Target, a DUF1508 domain-containing protein from Arthrobacter: MSGYFKLVDAHDHGYRLKLMAGDGTLVAVSAYFPTKQAAIEGIDVIREIAGTGPVMDHTRKEQASHGHAAREQSTHAVAKPRLSA

Starting design, an 84-residue minibinder: GSINVTVEEKKDGYLVIADVDDDRRDQAYTLTAFVPKKAVETGNYLYFPRPIKGGKVDDDSEILDRANDLAERTLPAFVRARRQ

Co-folded model of the target and the binder:
């Protein structure tokens, strides 16, 4: 049982992809594409990552299992306000 | 129904969450994307739905399409506001 890419119209004469599992579950939705060609190229990118891309584990448990290299050099802002639409 | 989009800046990108409450279908779910900073302009990212109530997300609903559109307008506006 195979999933598929559903190519749909989006606003302003553009396109969007909906990734469907074989059981009809919506797995993911793409960003907007201004042309059908761009959407088709987007499919190729997704297929390449899904088919051959490795898993790069950036979880805290995985990083901690390497021993001692917890660095406090991160410069990210800790308390930034969120913006709601 | 209702849609609420939040954007949070992370070290390497942006976390975009759309909370969707679809009254017509008695469904609630989120759409979540992590958008690397370089991907904001290229569109190389995906939204992942996560059901909260009402079973699997109806992919043909108009509120889903509106939620995606709102998130895509909200992210660039958020990025522009941060650039000062």
């Amino acid at each position: 049982m195979s999933g598929y890419f559903k190519l749909v119209d989006a606003h302003d004469h553009g396109y969007r992809l909906k990734l469907m599992a074989g059981d009809g579950t919506l797995v993911a939705v793409s960003a907007y594409f201004p042309t059908k060609q761009a959407a088709i190229e987007g499919i190729d990118v997704i297929r390449e990552i899904a088919g051959t891309g490795p898993v790069m584990d950036h979880t805290r448990k995985e990083q901690a299992s390497h021993g001692h290299a917890a660095r406090e050099q991160s410069t990210h802002a800790v308390a930034k306000p969120r913006l709601s639409a | 129904g209702s849609i609420n989009v939040t954007v949070e800046e992370k070290k390497d990108g942006y976390l975009v969450i759309a909370d969707v409450d679809d009254d017509r279908r008695d469904q609630a779910y989120t759409l979540t994307a992590f958008v690397p900073k370089k991907a904001v302009e290229t569109g190389n990212y995906l939204y992942f739905p996560r059901p909260i109530k009402g079973g699997k997300v109806d992919d043909d609903s108009e509120i889903l399409d509106r939620a995606n559109d709102l998130a895509e307008r909200t992210l660039p506006a958020f990025v522009r506001a941060r650039r000062q």

The site lies on the target's β-strands and neighbouring loops. The binder's fourth strand runs along target Leu26 to Ala31, anchored by a backbone hydrogen bond from binder Tyr47 to target Val29. Binder Asp59, Asp60, Asp65, Asp69 and Glu72 form salt bridges with target Lys6, Lys18 and Arg16. All structures and binding effects here are computed, not measured. Each round edits the best design so far, called the parent sequence, and is compared with it.

Round 1 combines L46F and E72P, which are predicted to be strongly deleterious. In the parent sequence, Leu46 rests on target Ala28 and Ser30, while Glu72 pairs with target Arg16 and hydrogen-bonds to the backbone of Tyr32. The variant has no reliable binding pose. Phenylalanine may crowd the strand, and proline removes a charge and tends to disrupt helices, so either could be responsible.

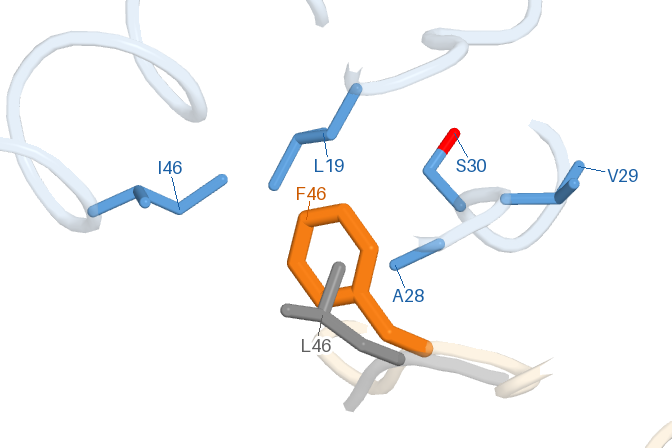
L46F near target Leu19, Ala28 and Ser30, with the old side chain gray, the new one orange and target residues blue. The close-ups each come from a single predicted structure, whose polar contacts are dashed; a bond that most other predictions lack is treated as absent in the text.

Round 2 tries L64E, predicted to be strongly deleterious. Leu64, in the binder's helix, only grazes target Lys18 and Leu26, yet with glutamate the complex cannot be modelled confidently. A charge may be poorly accommodated here, even with a lysine nearby.

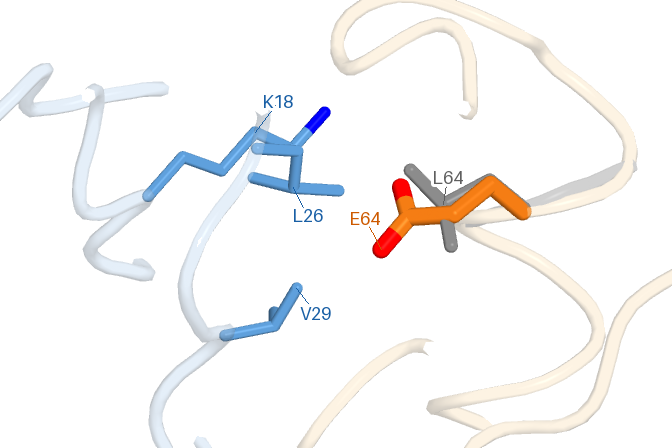
L64E overlaid on the earlier pose, with target Lys18, Leu26 and Val29.

In round 3, T42N is predicted to be neutral. The binder shifts on the target, but neither side chain makes a lasting contact from this loop position. The parent sequence stays.

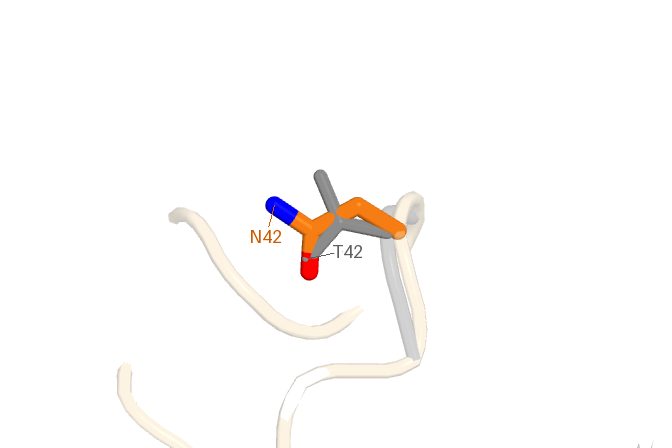
T42N, with no target residue close enough to show.

Round 4 brings L64Y, and the predicted effect is strongly deleterious. Leucine's light contact with target Lys18 and Leu26 again gives way to an uncertain pose. Since both an acid and a polar ring fare badly, the position seems to need a modest hydrophobic side chain.

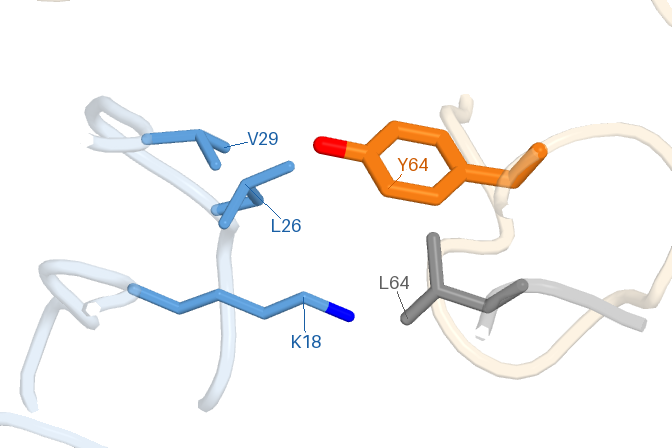
L64Y beside target Lys18, Leu26 and Val29.

L70Y, in round 5, is predicted to be neutral. Neither residue at this helix position steadily engages the target. The pose moves, and two contacts go at no apparent cost: binder Lys56 with target Thr25, and binder Asp60 with target Lys6.

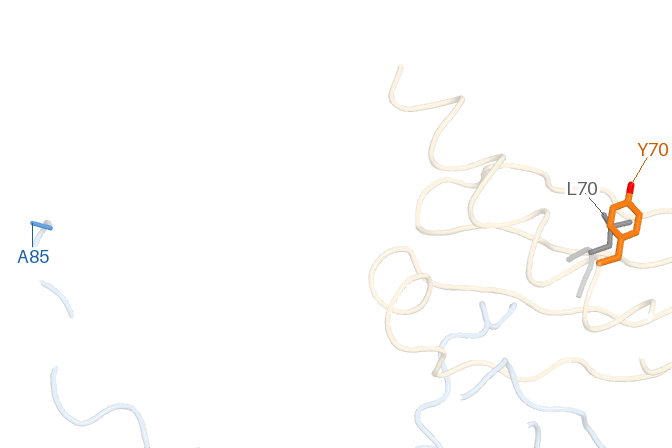
L70Y with target Ala85.

Round 6 tests L70T, also predicted to be neutral. Threonine finds no steady partner, and the same two contacts disappear. Position 70 appears indifferent to size, so the starting design remains the parent sequence.

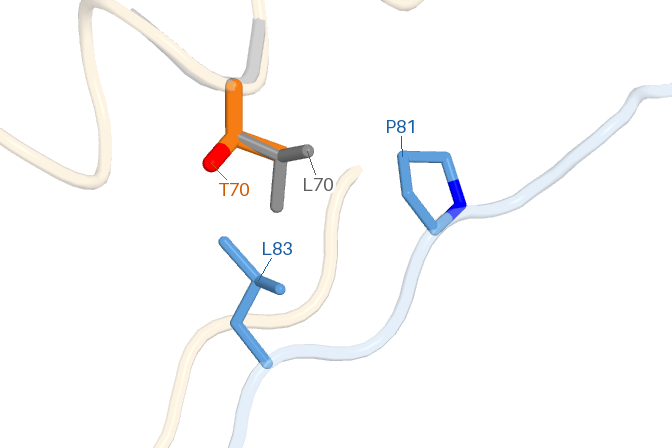
L70T with target Pro81 and Leu83.

Round 7 pairs T42N with P49V, a combination predicted to be beneficial. Asn42 merely brushes target Phe33. On the fourth strand, Val49 keeps proline's packing against target Leu26 and Val27 and adds a backbone hydrogen bond to Val27. Proline has no amide hydrogen to donate, whereas valine has one and suits β-strands. Nearby, binder Leu46 gains contact with target Leu19, Phe48 with Val27, and Leu64 with Leu26, although Glu72 loses its salt bridge. Because T42N alone was neutral, P49V is the likely source of the gain. Both edits enter the parent sequence.

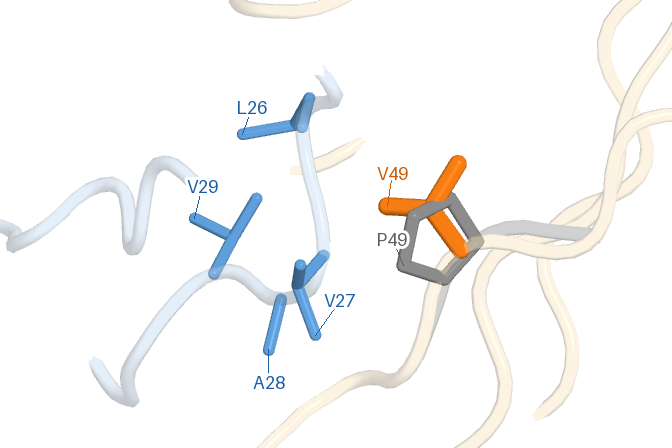
P49V along target Leu26, Val27, Ala28 and Val29.

For round 8, S2Y and G43Y together are predicted to be deleterious. Position 2 stays clear of the target. Gly43, in a binder loop, skims target Ala31 and Phe33, and Tyr43 lies against Phe33. Binder Glu72 regains its salt bridge, but Phe48 loses target Val27 and Asp69 loses its hydrogen bond to target His11. The loop may need glycine's flexibility, though the two edits cannot be separated.

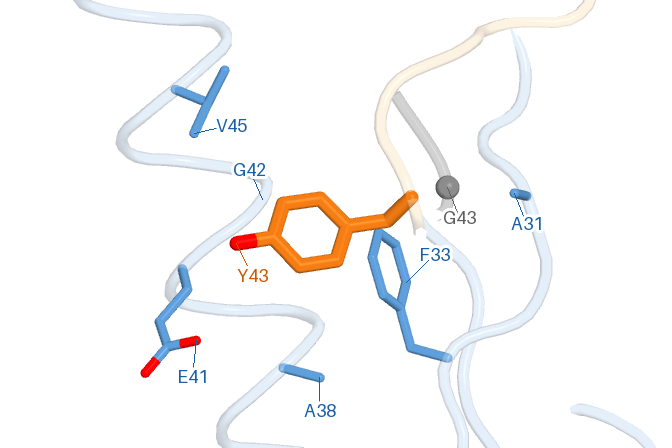
G43Y near target Ala31, Phe33 and Val45.

Round 9 introduces V7W and R66Y, with a neutral predicted result. Both positions previously lacked steady contacts. Now Trp7 reaches target Pro81 and Tyr66 meets target His11. The pose shifts and the Glu72 salt bridge returns, while binder Asp69 loses its bonds to target His11 and Arg16, and Phe48 leaves target Val27. Gains and losses may simply cancel, and neither edit is kept.

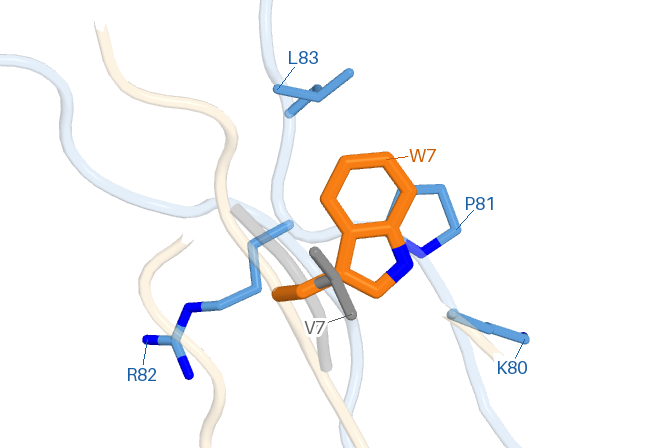
V7W beside target Lys80, Pro81, Arg82 and Leu83.

In round 10, G43A is predicted to be deleterious. Alanine only brushes target Ala31, while binder Tyr45 gains a backbone hydrogen bond to that residue and Glu72 recovers its salt bridge. These contacts do not explain the decline. As with tyrosine, the loop may lose a conformation that glycine adopts more easily.

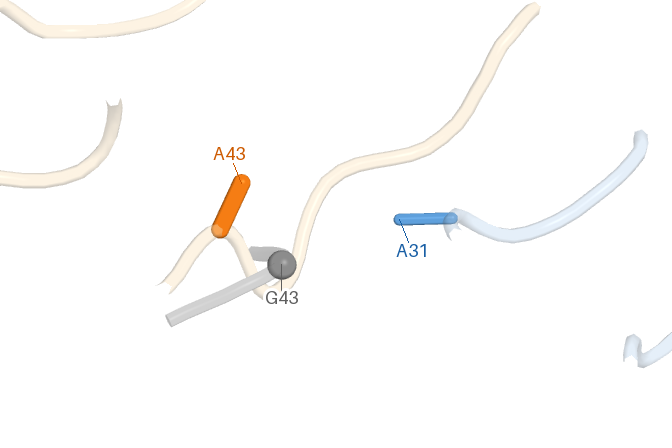
G43A next to target Ala31.

Round 11 makes N44L and L70E, jointly predicted to be beneficial. Asn44, in the same loop, hardly reaches target Val45, whereas Leu44 nestles against Phe33 and the helical residues Gly42, Val45 and Ile46. Glu70, like the leucine before it, has no steady partner. The binder repositions, gaining the Tyr45 backbone bond to target Ala31 and the Glu72 salt bridge, but losing Asp69's hydrogen bond to target His11. Covering a hydrophobic patch with leucine is a plausible explanation, although neither edit is tested alone. Both are carried forward.

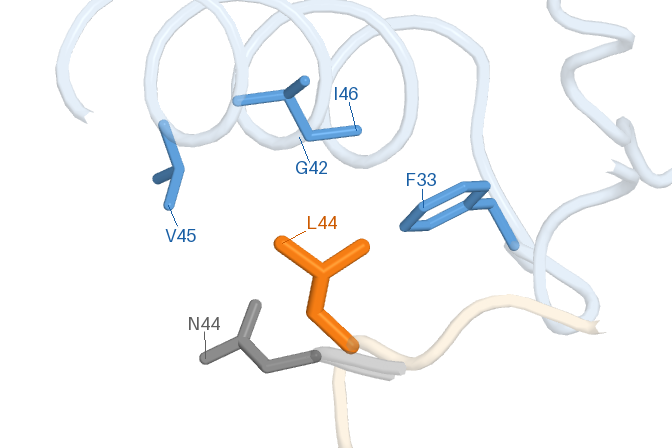
N44L against target Phe33, Gly42, Val45 and Ile46.

N68V, the edit in round 12, is predicted to be beneficial. This helix position touches target Arg16 and Val29 both before and after, so the gain probably comes from better-matched chemistry. Valine suits Val29 and the aliphatic stem of Arg16, whereas asparagine partly buries an amide with no hydrogen bond to the target. Val68 joins the parent sequence.

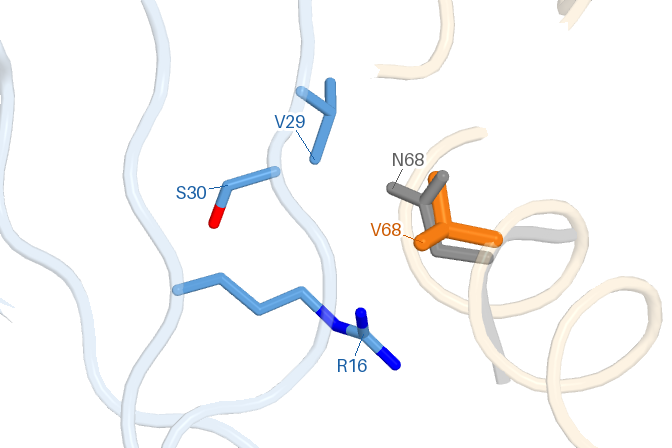
N68V beside target Arg16, Val29 and Ser30.

Round 13 combines the loop edits K56R and D59I, and the prediction is strongly deleterious. Lys56 hydrogen-bonds to the backbone of target Asp23, while Arg56 instead lies on Thr25 and Leu26 and forms a backbone bond with Leu26. Ile59 keeps aspartate's contacts with target Lys18 and Leu26 but loses the Lys6 salt bridge and the packing on Met20. In the shifted pose, a few new contacts form, but binder Asp65 and Asp69 also lose their salt bridges. Disruption of this charged network is a likely cause, though neither edit can be singled out.

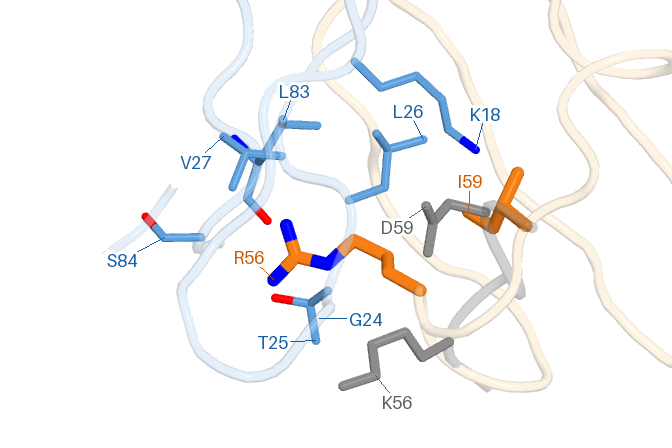
K56R and D59I near target Lys18, Thr25 and Leu26.

In round 14, the predicted effect of F48W is neutral. Tryptophan covers target Val27 and Ala28 just as phenylalanine does, and its larger ring finds no further partner. Phe48 stays.

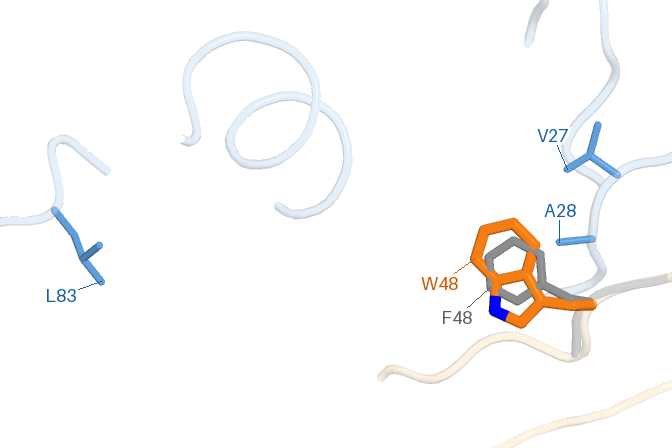
F48W over target Val27 and Ala28.

Round 15 tries F34W with F48M, predicted to be neutral together. Position 34, on the third strand, makes no steady target contact either way. Met48 keeps target Ala28 but lets go of Val27, and binder Glu72 swaps its hydrogen bond from target Tyr32 to His11. Position 48 seems to accept varied hydrophobic side chains, and the parent sequence is unchanged.

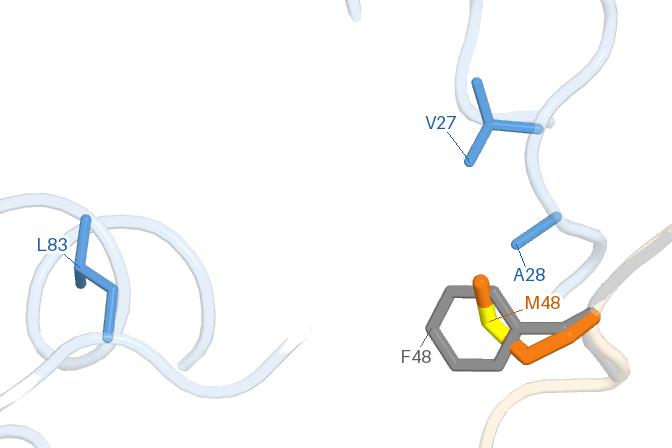
F48M over target Val27 and Ala28.

Round 16 tests L64F, which is predicted to be deleterious. Phenylalanine keeps leucine's contact with target Leu26 and extends to Val29. However, binder Val68 loses Val29, and target Lys18 switches its salt bridge from binder Asp65 to Asp59, which leaves target Met20. The ring appears to displace its neighbours. Together with glutamate and tyrosine, this suggests that both size and polarity matter at position 64.

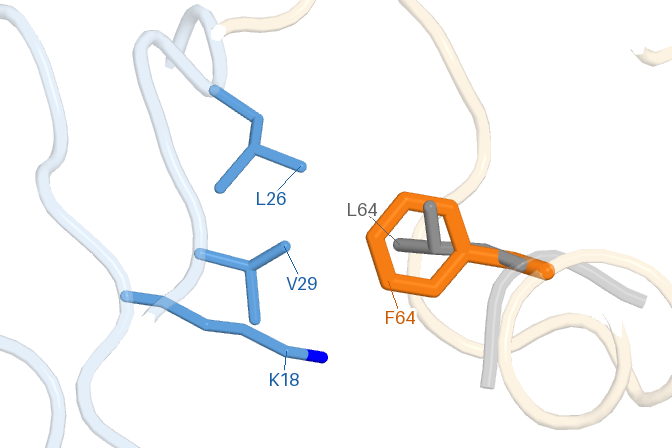
L64F beside target Lys18, Leu26 and Val29.

The best design overall comes from round 12 and carries T42N, N44L, P49V, N68V and L70E. It is predicted to bind far better than the starting design, through a confidently modelled interface.

Its sequence is: GSINVTVEEKKDGYLVIADVDDDRRDQAYTLTAFVPKKAVENGLYLYFVRPIKGGKVDDDSEILDRAVDEAERTLPAFVRARRQ

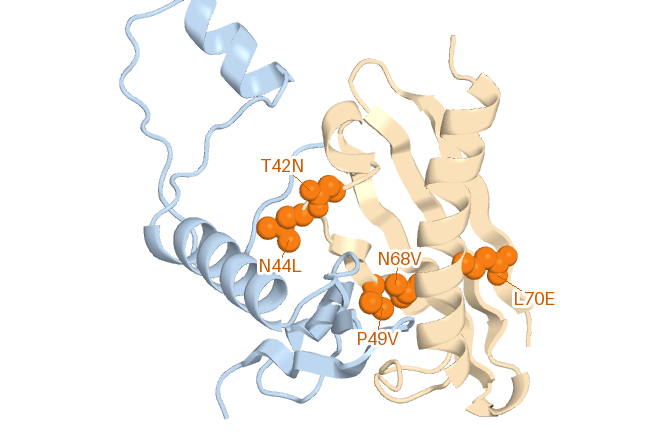
The final complex, with the target pale blue, the binder pale orange and the side chains that differ from the start as orange spheres.

For this target, the predictions favor a binder that pairs backbone to backbone with target Val27, Val29 and Ala31, here through Val49, Tyr47 and Tyr45. Position 49 does better with a strand-friendly residue that can donate a hydrogen bond than with proline. Hydrophobic side chains flank this pairing: binder Leu44 on target Phe33 and Val45, Leu46 on Leu19, Leu64 on Leu26, and Val68 on Val29. Position 48 accepts phenylalanine, tryptophan or methionine, while position 70 tolerates varied chemistry.

The predictions also favor keeping the binder's acidic residues opposite the target's basic ones: Asp59 at Lys6, Asp65 at Lys18, and Asp69 and Glu72 at Arg16. They argue against replacing Gly43 and against an acid or aromatic ring at position 64. Proline at 72 and isoleucine at 59 are also suspect, though each was tried only alongside another edit.